A minibinder against methylenetetrahydrofolate reductase

The starting design is a 78-residue minibinder that sets its first helix and several strands against methylenetetrahydrofolate reductase from Bacillota. The structures and binding effects described here, however plausible, are computed predictions rather than measurements.

Target sequence: MLIPRFLTSWMPESDPVKYTVVSPCSDSVDAQLAKMERKVAAGAEYFQTQAVFAPEKFIKFMEQAKQFGKPVQVGIIIPKSAGMAKFMNNNVAGIHVPDEMLEELKADKEKTKAGITGVEIAARIIKECKPYCQGVHIMALGWESKIPDLLKLAEI

Starting binder sequence: RIDREVDVDDEDALWEALADASKRPDEAVRIRLPPSLRGVRVRLRDEDGVQHLEVGRDEDASEDGDLVVNGNNIWYVR

The two are predicted to dock like this:
Amino acid sequence: MLIPRFLTSWMPESDPVKYTVVSPCSDSVDAQLAKMERKVAAGAEYFQTQAVFAPEKFIKFMEQAKQFGKPVQVGIIIPKSAGMAKFMNNNVAGIHVPDEMLEELKADKEKTKAGITGVEIAARIIKECKPYCQGVHIMALGWESKIPDLLKLAEI
Amino acid sequence: RIDREVDVDDEDALWEALADASKRPDEAVRIRLPPSLRGVRVRLRDEDGVQHLEVGRDEDASEDGDLVVNGNNIWYVR
């Protein structure tokens, strides 16, 4: 899939009429689809998602969301550590880092501290999601320096 | 009132301390930051019904600061 406007973004658009954030990995996908429908009717031109750590849930959500005909950017966080992932699971609605990724982050602490594990995880998520979306929204959270390696590894 | 204090040596320890603090929302925890994390800010911002995790560094910070955590409330303390 070629996306001519596949731009990396780490700041959301400030015009709320043109875009909305949705949570495809939430427990209430139907509520998110209803939000999308209302926002399209109100003039939304594109959507960004909350950070996705379960590509299969994002893909399933997009099977329904594609009916609205608007571009969707998948939200991506480079996980910095198992501690960060646990913090997000407990405190950030719509973020669900699976146990397998927690174990990846724990397996080699030096690799994880260097950002290599997190970039590998994020790149894998991007590769799985990119056939079903129109771009990525990277929430760098202080790791802007890792973005070039992430884009290269994710082949975007 | 601060109920406990924790020293962290690096960013991984910071995230572990934040994750641990979130388990006890009635306790106020002061996390003392090392020089390598000077100016680091962590907060949750609610926008359009979505919580956004924000992590940044105040590059103009000239003094060490601590974080005080009470449940989901995270404060930069100078």
């Amino acid at each position: 899939m070629l996306i001519p406007r596949f731009l990396t973004s780490w700041m959301p658009e400030s015009d709320p009429v043109k875009y909305t954030v949705v949570s495809p990995c939430s427990d209430s996908v139907d509520a998110q689809l209803a939000k999308m429908e209302r926002k399209v009717a109100a003039g939304a031109e594109y959507f960004q998602t909350q950070a996705v750590f379960a590509p299969e849930k994002f893909i399933k959500f997009m099977e329904q969301a594609k009916q609205f005909g608007k571009p969707v950017q998948v939200g991506i966080i480079i996980p910095k550590s198992a501690g960060m992932a646990k913090f997000m699971n407990n405190n950030v609605a719509g973020i669900h880092v699976p146990d397998e990724m927690l174990e990846e982050l724990k397996a080699d602490k030096e690799k994880t501290k260097a950002g290599i594990t997190g970039v590998e995880i994020a790149a894998r998520i991007i590769k799985e999601c990119k056939p079903y979306c129109q771009g990525v929204h990277i929430m760098a959270l202080g790791w802007e320096s890792k973005i070039p390696d992430l884009l290269k590894l994710a082949e975007i | 009132r601060i109920d406990r204090e924790v020293d962290v040596d690096d960013e991984d320890a910071l995230w572990e301390a934040l994750a641990d603090a979130s388990k006890r929302p009635d306790e106020a925890v002061r996390i003392r930051l090392p020089p390598s994390l000077r100016g680091v800010r962590v907060r949750l911002r609610d926008e359009d019904g979505v919580q956004h995790l924000e992590v940044g560094r105040d590059e103009d910070a000239s003094e060490d600061g601590d974080l005080v955590v009470n449940g989901n409330n995270i404060w930069y303390v100078r």

Binder residues Trp15, Leu18 and Ala19 of the first helix, together with Ile74, gather around Phe87 on a target helix. Nearby, the binder's Asp10, Glu11 and Glu16 pair with target Lys113, Lys80 and Lys86, respectively. The binder's fourth strand lays Val50, Leu53 and Val55 across target Val21, Met88 and Leu141, while its loop residue Asp48 reaches target Lys35 and Lys39. Each trial mutates the best binder so far, called the template.

Trial 1. Glu11Gln, Glu16Asp and Val55Ile alter the salt-bridge partners of target Lys80 and Lys86 and a valine resting on target Leu141. The variant is predicted to engage the target less strongly than the template does. No reliable pose emerges. Losing the charge at position 11 may contribute, but the three effects cannot be separated.

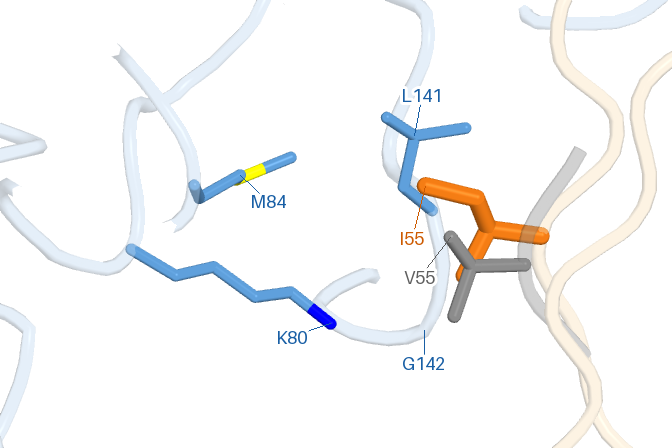
Val55Ile overlaid on the template near target Lys80, Met84, Leu141 and Gly142, with the old side chain gray, the new one orange and target residues blue. Here and below, any dashes link polar atoms that lie close in one sampled model; a bond that most other predictions lack is treated as absent in the text.

Trial 2. Glu16Phe and Leu18Asn replace a helix glutamate that meets target Gly83 and Lys86 and a leucine that touches target Phe87. I'd call the pair a predicted loser for binding. The binder's placement becomes uncertain, perhaps because a charge pair and a nonpolar contact are given up together.

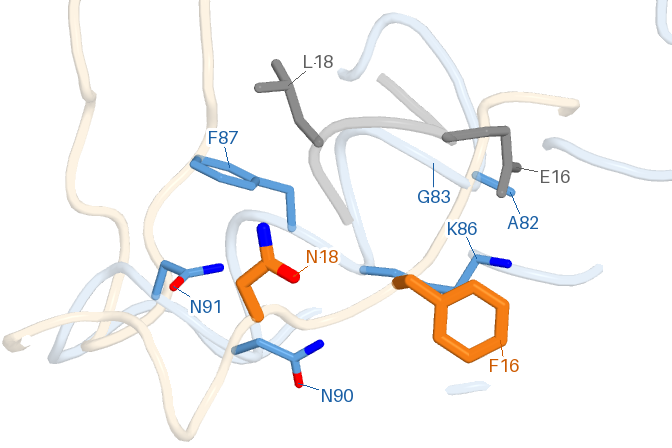
Glu16Phe and Leu18Asn overlaid on the template near target Gly83, Lys86 and Phe87.

Trial 3. Gln51Thr changes a fourth-strand residue that hydrogen-bonds to the backbone of target Ala93 and, through its own backbone, to target Gln50. In this model, the mutation appears to leave the binder better at binding, and it enters the template. Thr51 keeps the Gln50 bond and trades the other for packing against target Val92, while binder Leu44 gains contact with target Phe87. Threonine's branched side chain probably suits both the strand and its nonpolar neighbor.

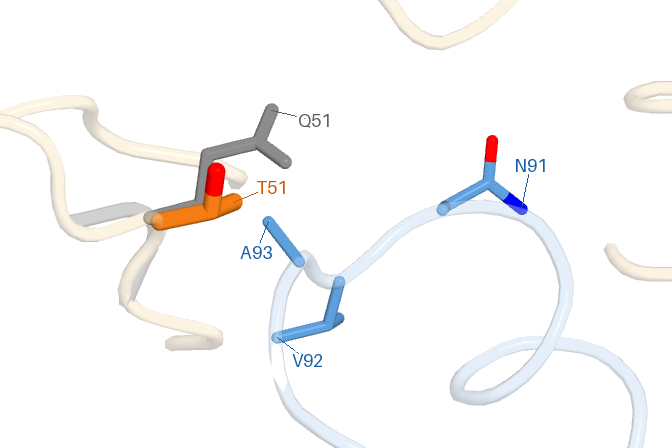
Gln51Thr with target Asn91, Val92 and Ala93.

Trial 4. Glu11Pro replaces the first-helix residue that pairs with target Lys80. Predicted engagement of the target wanes sharply, and the variant finds no dependable pose. Proline cannot form the salt bridge, which is a likely cause, although its constraint on the backbone may also matter.

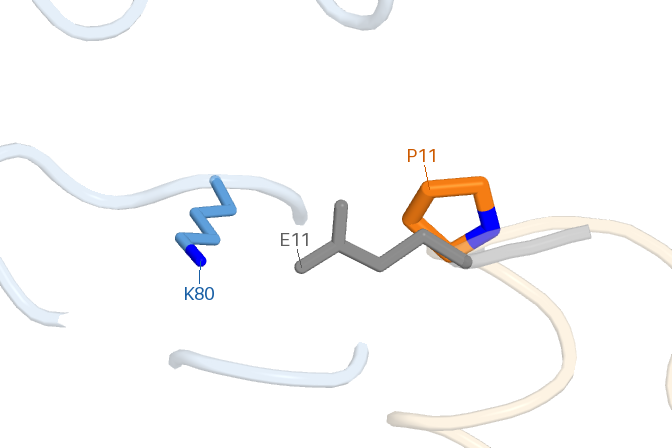
Glu11Pro overlaid on the template beside target Lys80.

Trial 5. Leu18Val shortens a helix side chain that lies against target Phe87. The variant is predicted to engage the target far less strongly than the template does. Its contacts cannot be assigned with confidence. Nonpolar character alone seems insufficient: valine has less reach than leucine and is less comfortable in a helix.

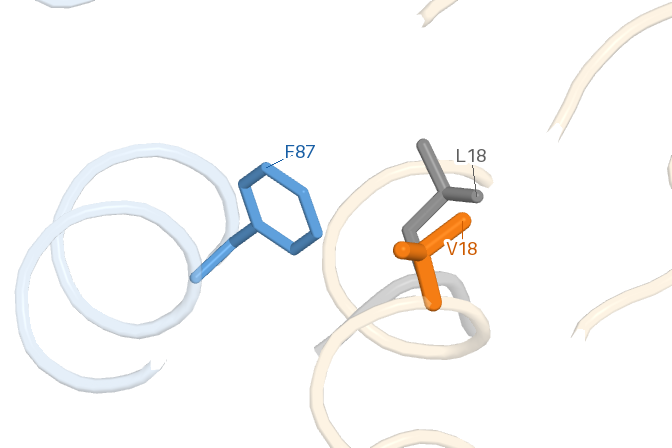
Leu18Val beside target Phe87.

Trial 6. Arg1Gly and Ile74Leu change the first residue, which has no lasting hold on the target, and a sixth-strand residue touching target Phe87. I'd call the combination a predicted winner, and both mutations are carried forward. Neither new residue contacts the target steadily, and binder Ala19 loses a contact that the template made with target Lys86. The contacts do not explain the gain.

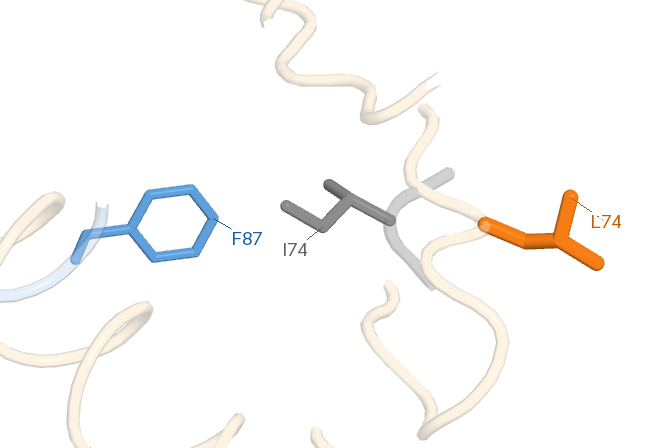
Ile74Leu beside target Phe87.

Trial 7. Asp12Glu lengthens a helix residue hydrogen-bonded to target Ser81, and Leu44Asp replaces a third-strand leucine lying against target Phe87 and Asn91. In this model, the pair appears to leave the binder much worse at binding. No convincing arrangement is found. Burying a carboxylate beside an aromatic ring is plausibly costly, though Asp12Glu may share the blame.

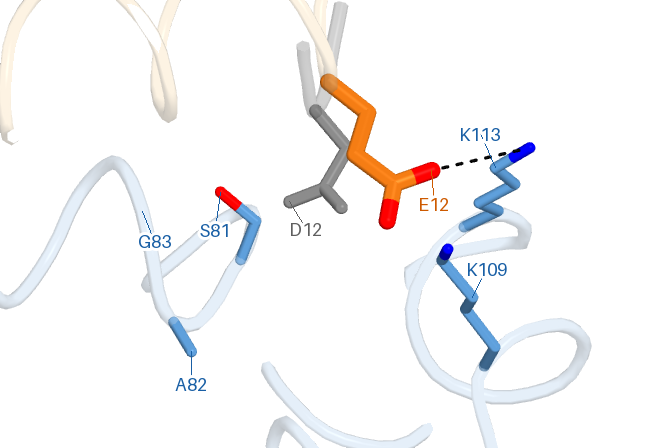
Asp12Glu with target Ser81, Gly83, Lys109 and Lys113.

Trial 8. Ser22Tyr enlarges a helix residue that hydrogen-bonds to target Asn91. Computed engagement falls steeply, leaving the pose unresolved. Tyrosine retains a hydroxyl but carries it much farther from the backbone, so it probably misses the bond and crowds the target helix.

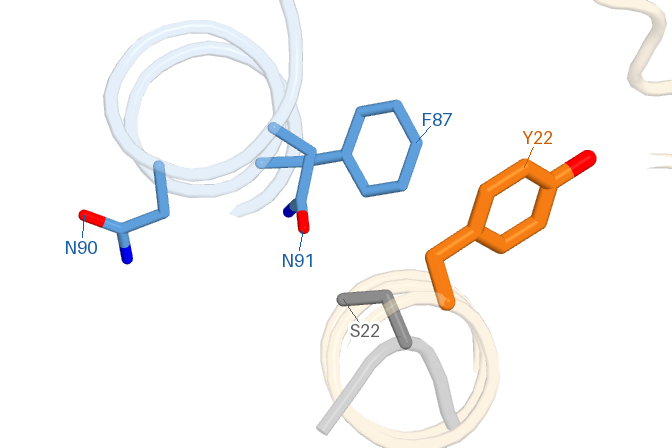
Ser22Tyr with target Phe87, Asn90 and Asn91.

Trial 9. Trp15Gln, Asp48Phe and Leu53Phe alter three parts of the interface. The tryptophan covers target Gly83, Met84 and Phe87, the aspartate holds target Lys35 and Lys39, and the leucine meets target Met88 and Leu141. The variant is expected to engage the target far less strongly than the template does. It has no trustworthy pose. Lost aromatic packing, lost charge and added bulk are all possible causes.

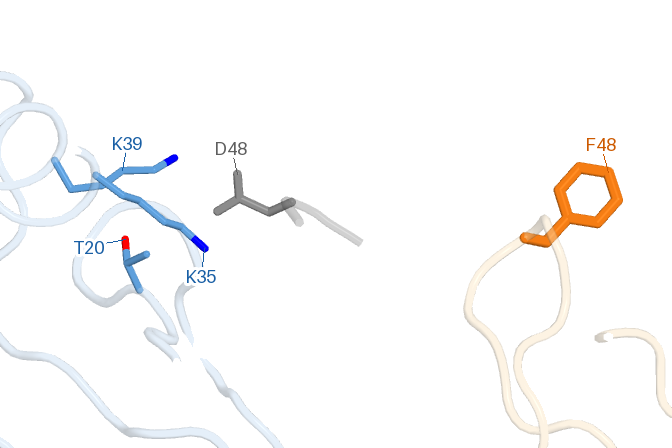
Asp48Phe overlaid on the template near target Thr20, Lys35 and Lys39.

Trial 10. Glu16Asp shortens the residue that touches target Gly83 and pairs with target Lys86, while Val40Leu and Asp46Glu change third-strand positions without persistent target contacts. I'd call this set a winner for predicted binding, and all three join the template. Asp16 loses the salt bridge and only grazes Gly83, but binder Ala19 now rests against both target residues. The helices may sit more snugly, though no single mutation can be credited.

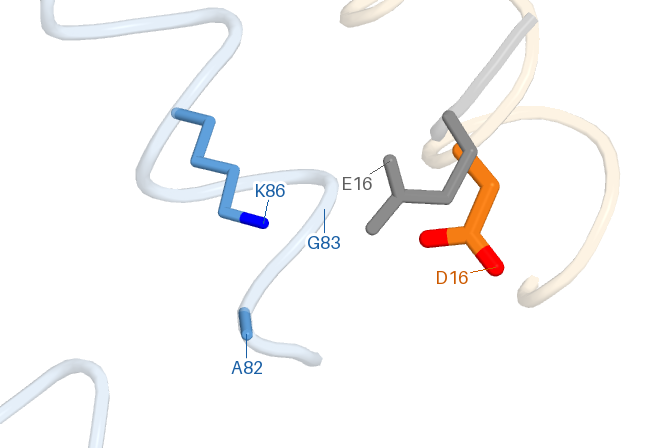
Glu16Asp with target Ala82, Gly83 and Lys86.

Trial 11. Asp10Asn, Ser22Ile and Leu74Glu replace the partner of target Lys113, a serine meeting target Asn90 and Asn91, and a leucine with no regular target contact. In this model, they appear to leave the binder far worse at binding. Its position is undetermined. The lost salt bridge, extra bulk without a hydroxyl at position 22, or new charge at position 74 could each contribute.

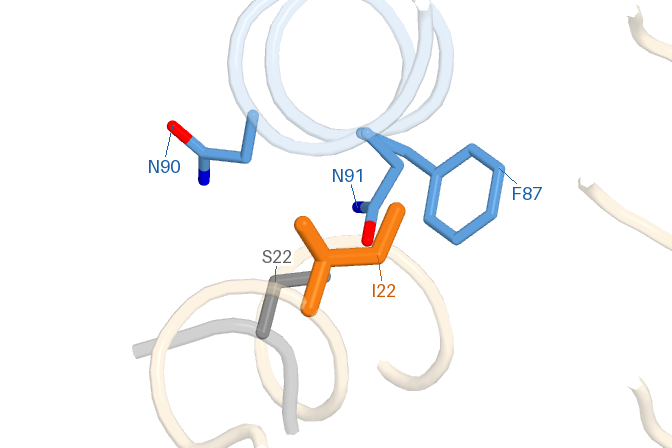
Ser22Ile overlaid on the template near target Phe87, Asn90 and Asn91.

Trial 12. Glu11Leu, Ala19Glu and Leu33Val change the partner of target Lys80, an alanine tucked against target Gly83, Lys86 and Phe87, and a loop residue lacking stable target contact. Modelled engagement wanes greatly, and no clear pose remains. Position 11 again loses its charge, and glutamate may be too large for the alanine's space, but neither effect is isolated.

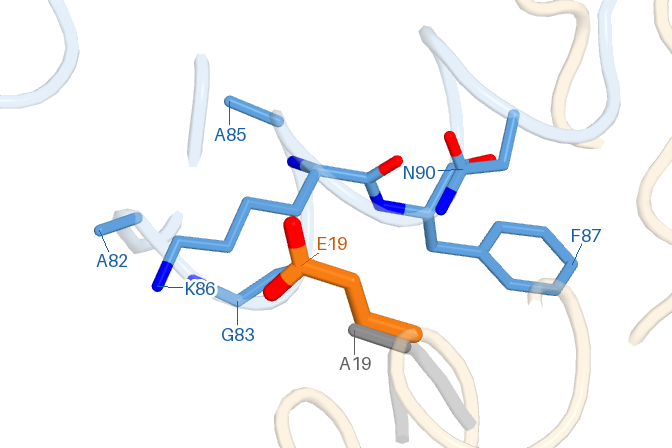
Ala19Glu overlaid on the template near target Gly83, Lys86, Phe87 and Asn90.

Trial 13. Trp75Thr replaces a sixth-strand residue that makes no sustained contact with the target. The variant is predicted to engage the target more strongly than the template does, and takes its place. Thr75 makes no such contact either, so the interface offers no explanation. Threonine's preference for strands may help the binder's own fold.

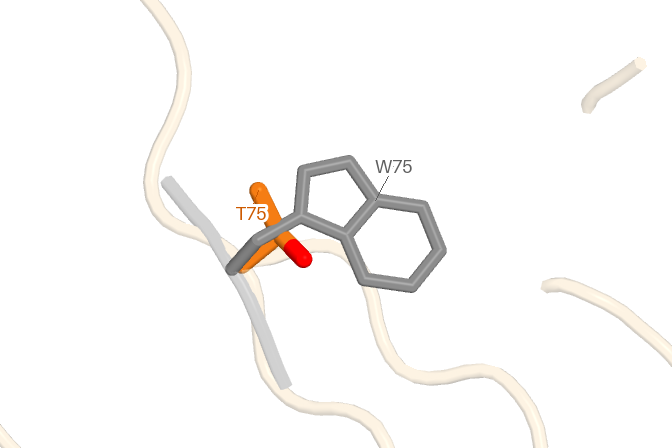
Trp75Thr, with no target residue near enough to be drawn.

Trial 14. Asn72His changes a loop residue that hydrogen-bonds to target Asn91 in the template. I'd call it roughly neutral for predicted binding, and the template keeps asparagine. Histidine preserves the bond and adds packing against the same residue, suggesting that either polar side chain can serve here.

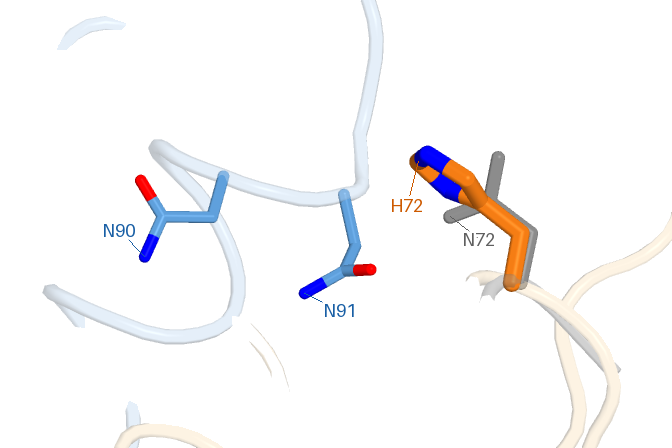
Asn72His with target Asn90 and Asn91.

Trial 15. Glu11Trp puts a large aromatic group in place of the carboxylate paired with target Lys80. In this model, it appears to leave the binder much worse at binding. The binder adopts a different pose, with Trp11 against target Leu151 and Lys152. Together with the other replacements at position 11, this suggests that the salt bridge helps locate the binder.

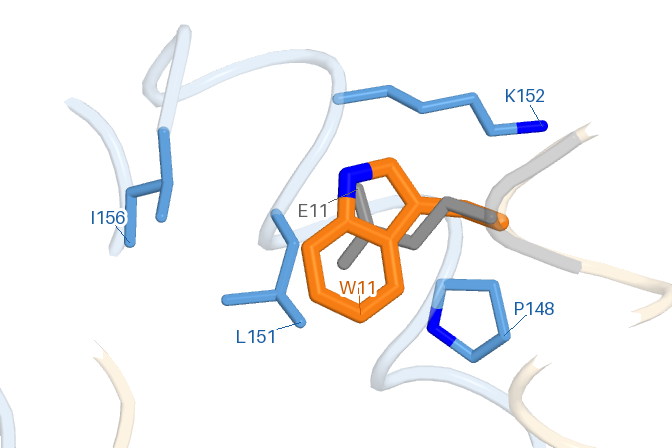
Glu11Trp, with the template binder overlaid, near target Pro148, Leu151, Lys152 and Ile156.

Trial 16. Leu18Gln substitutes a polar side chain for the leucine against target Phe87. Predicted engagement drops sharply. Gln18 still touches the ring, but binder Ala19, Ser22 and Asn72 lose contacts with target Gly83, Asn90 and Asn91, respectively. An amide probably suits this nonpolar site poorly and loosens the surrounding fit.

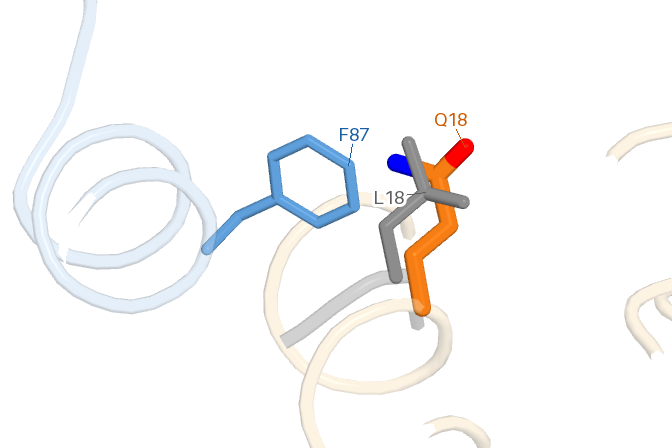
Leu18Gln beside target Phe87.

The best design is the template from trial 13, carrying Arg1Gly, Glu16Asp, Val40Leu, Asp46Glu, Gln51Thr, Ile74Leu and Trp75Thr. It is predicted to bind far better than the starting design, and its interface is modelled with confidence.

Final binder sequence: GIDREVDVDDEDALWDALADASKRPDEAVRIRLPPSLRGLRVRLREEDGVTHLEVGRDEDASEDGDLVVNGNNLTYVR

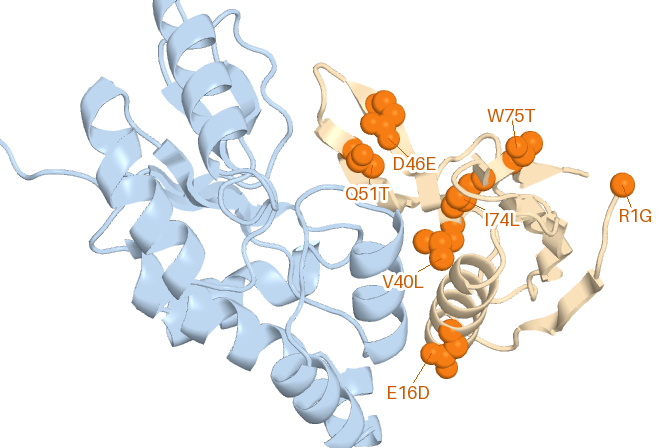
The whole final complex, with the target pale blue, the binder pale orange and side chains that differ from the start as orange spheres.

The predictions favor a binder that surrounds target Phe87 with closely fitting nonpolar groups, here Trp15, Leu18, Ala19 and Leu44. The evidence is clearest at position 18, where leucine outperforms both shorter and polar replacements. Small residues appear to suit the face toward the target helix: alanine at 19, and serine at 22, which hydrogen-bonds to target Asn91. Asparagine or histidine at binder position 72 can bond to the same partner.

Along the binder's fourth strand, the predictions prefer threonine to glutamine at 51, against target Val92, while nonpolar residues at 50, 53 and 55 continue to cover target Val21, Met88 and Leu141. Acidic binder residues at 10, 11 and 48 complement target Lys113, Lys80, and Lys35 with Lys39, although only Glu11 is tested alone. The salt bridge to target Lys86 appears dispensable.

The predictions disfavor replacing the binder's Glu11, shortening Leu18 or making it polar, and adding bulk at 22. Less certainly, because the evidence comes from combined mutations, they also disfavor acidic side chains at binder positions 19 and 44, beside target Phe87.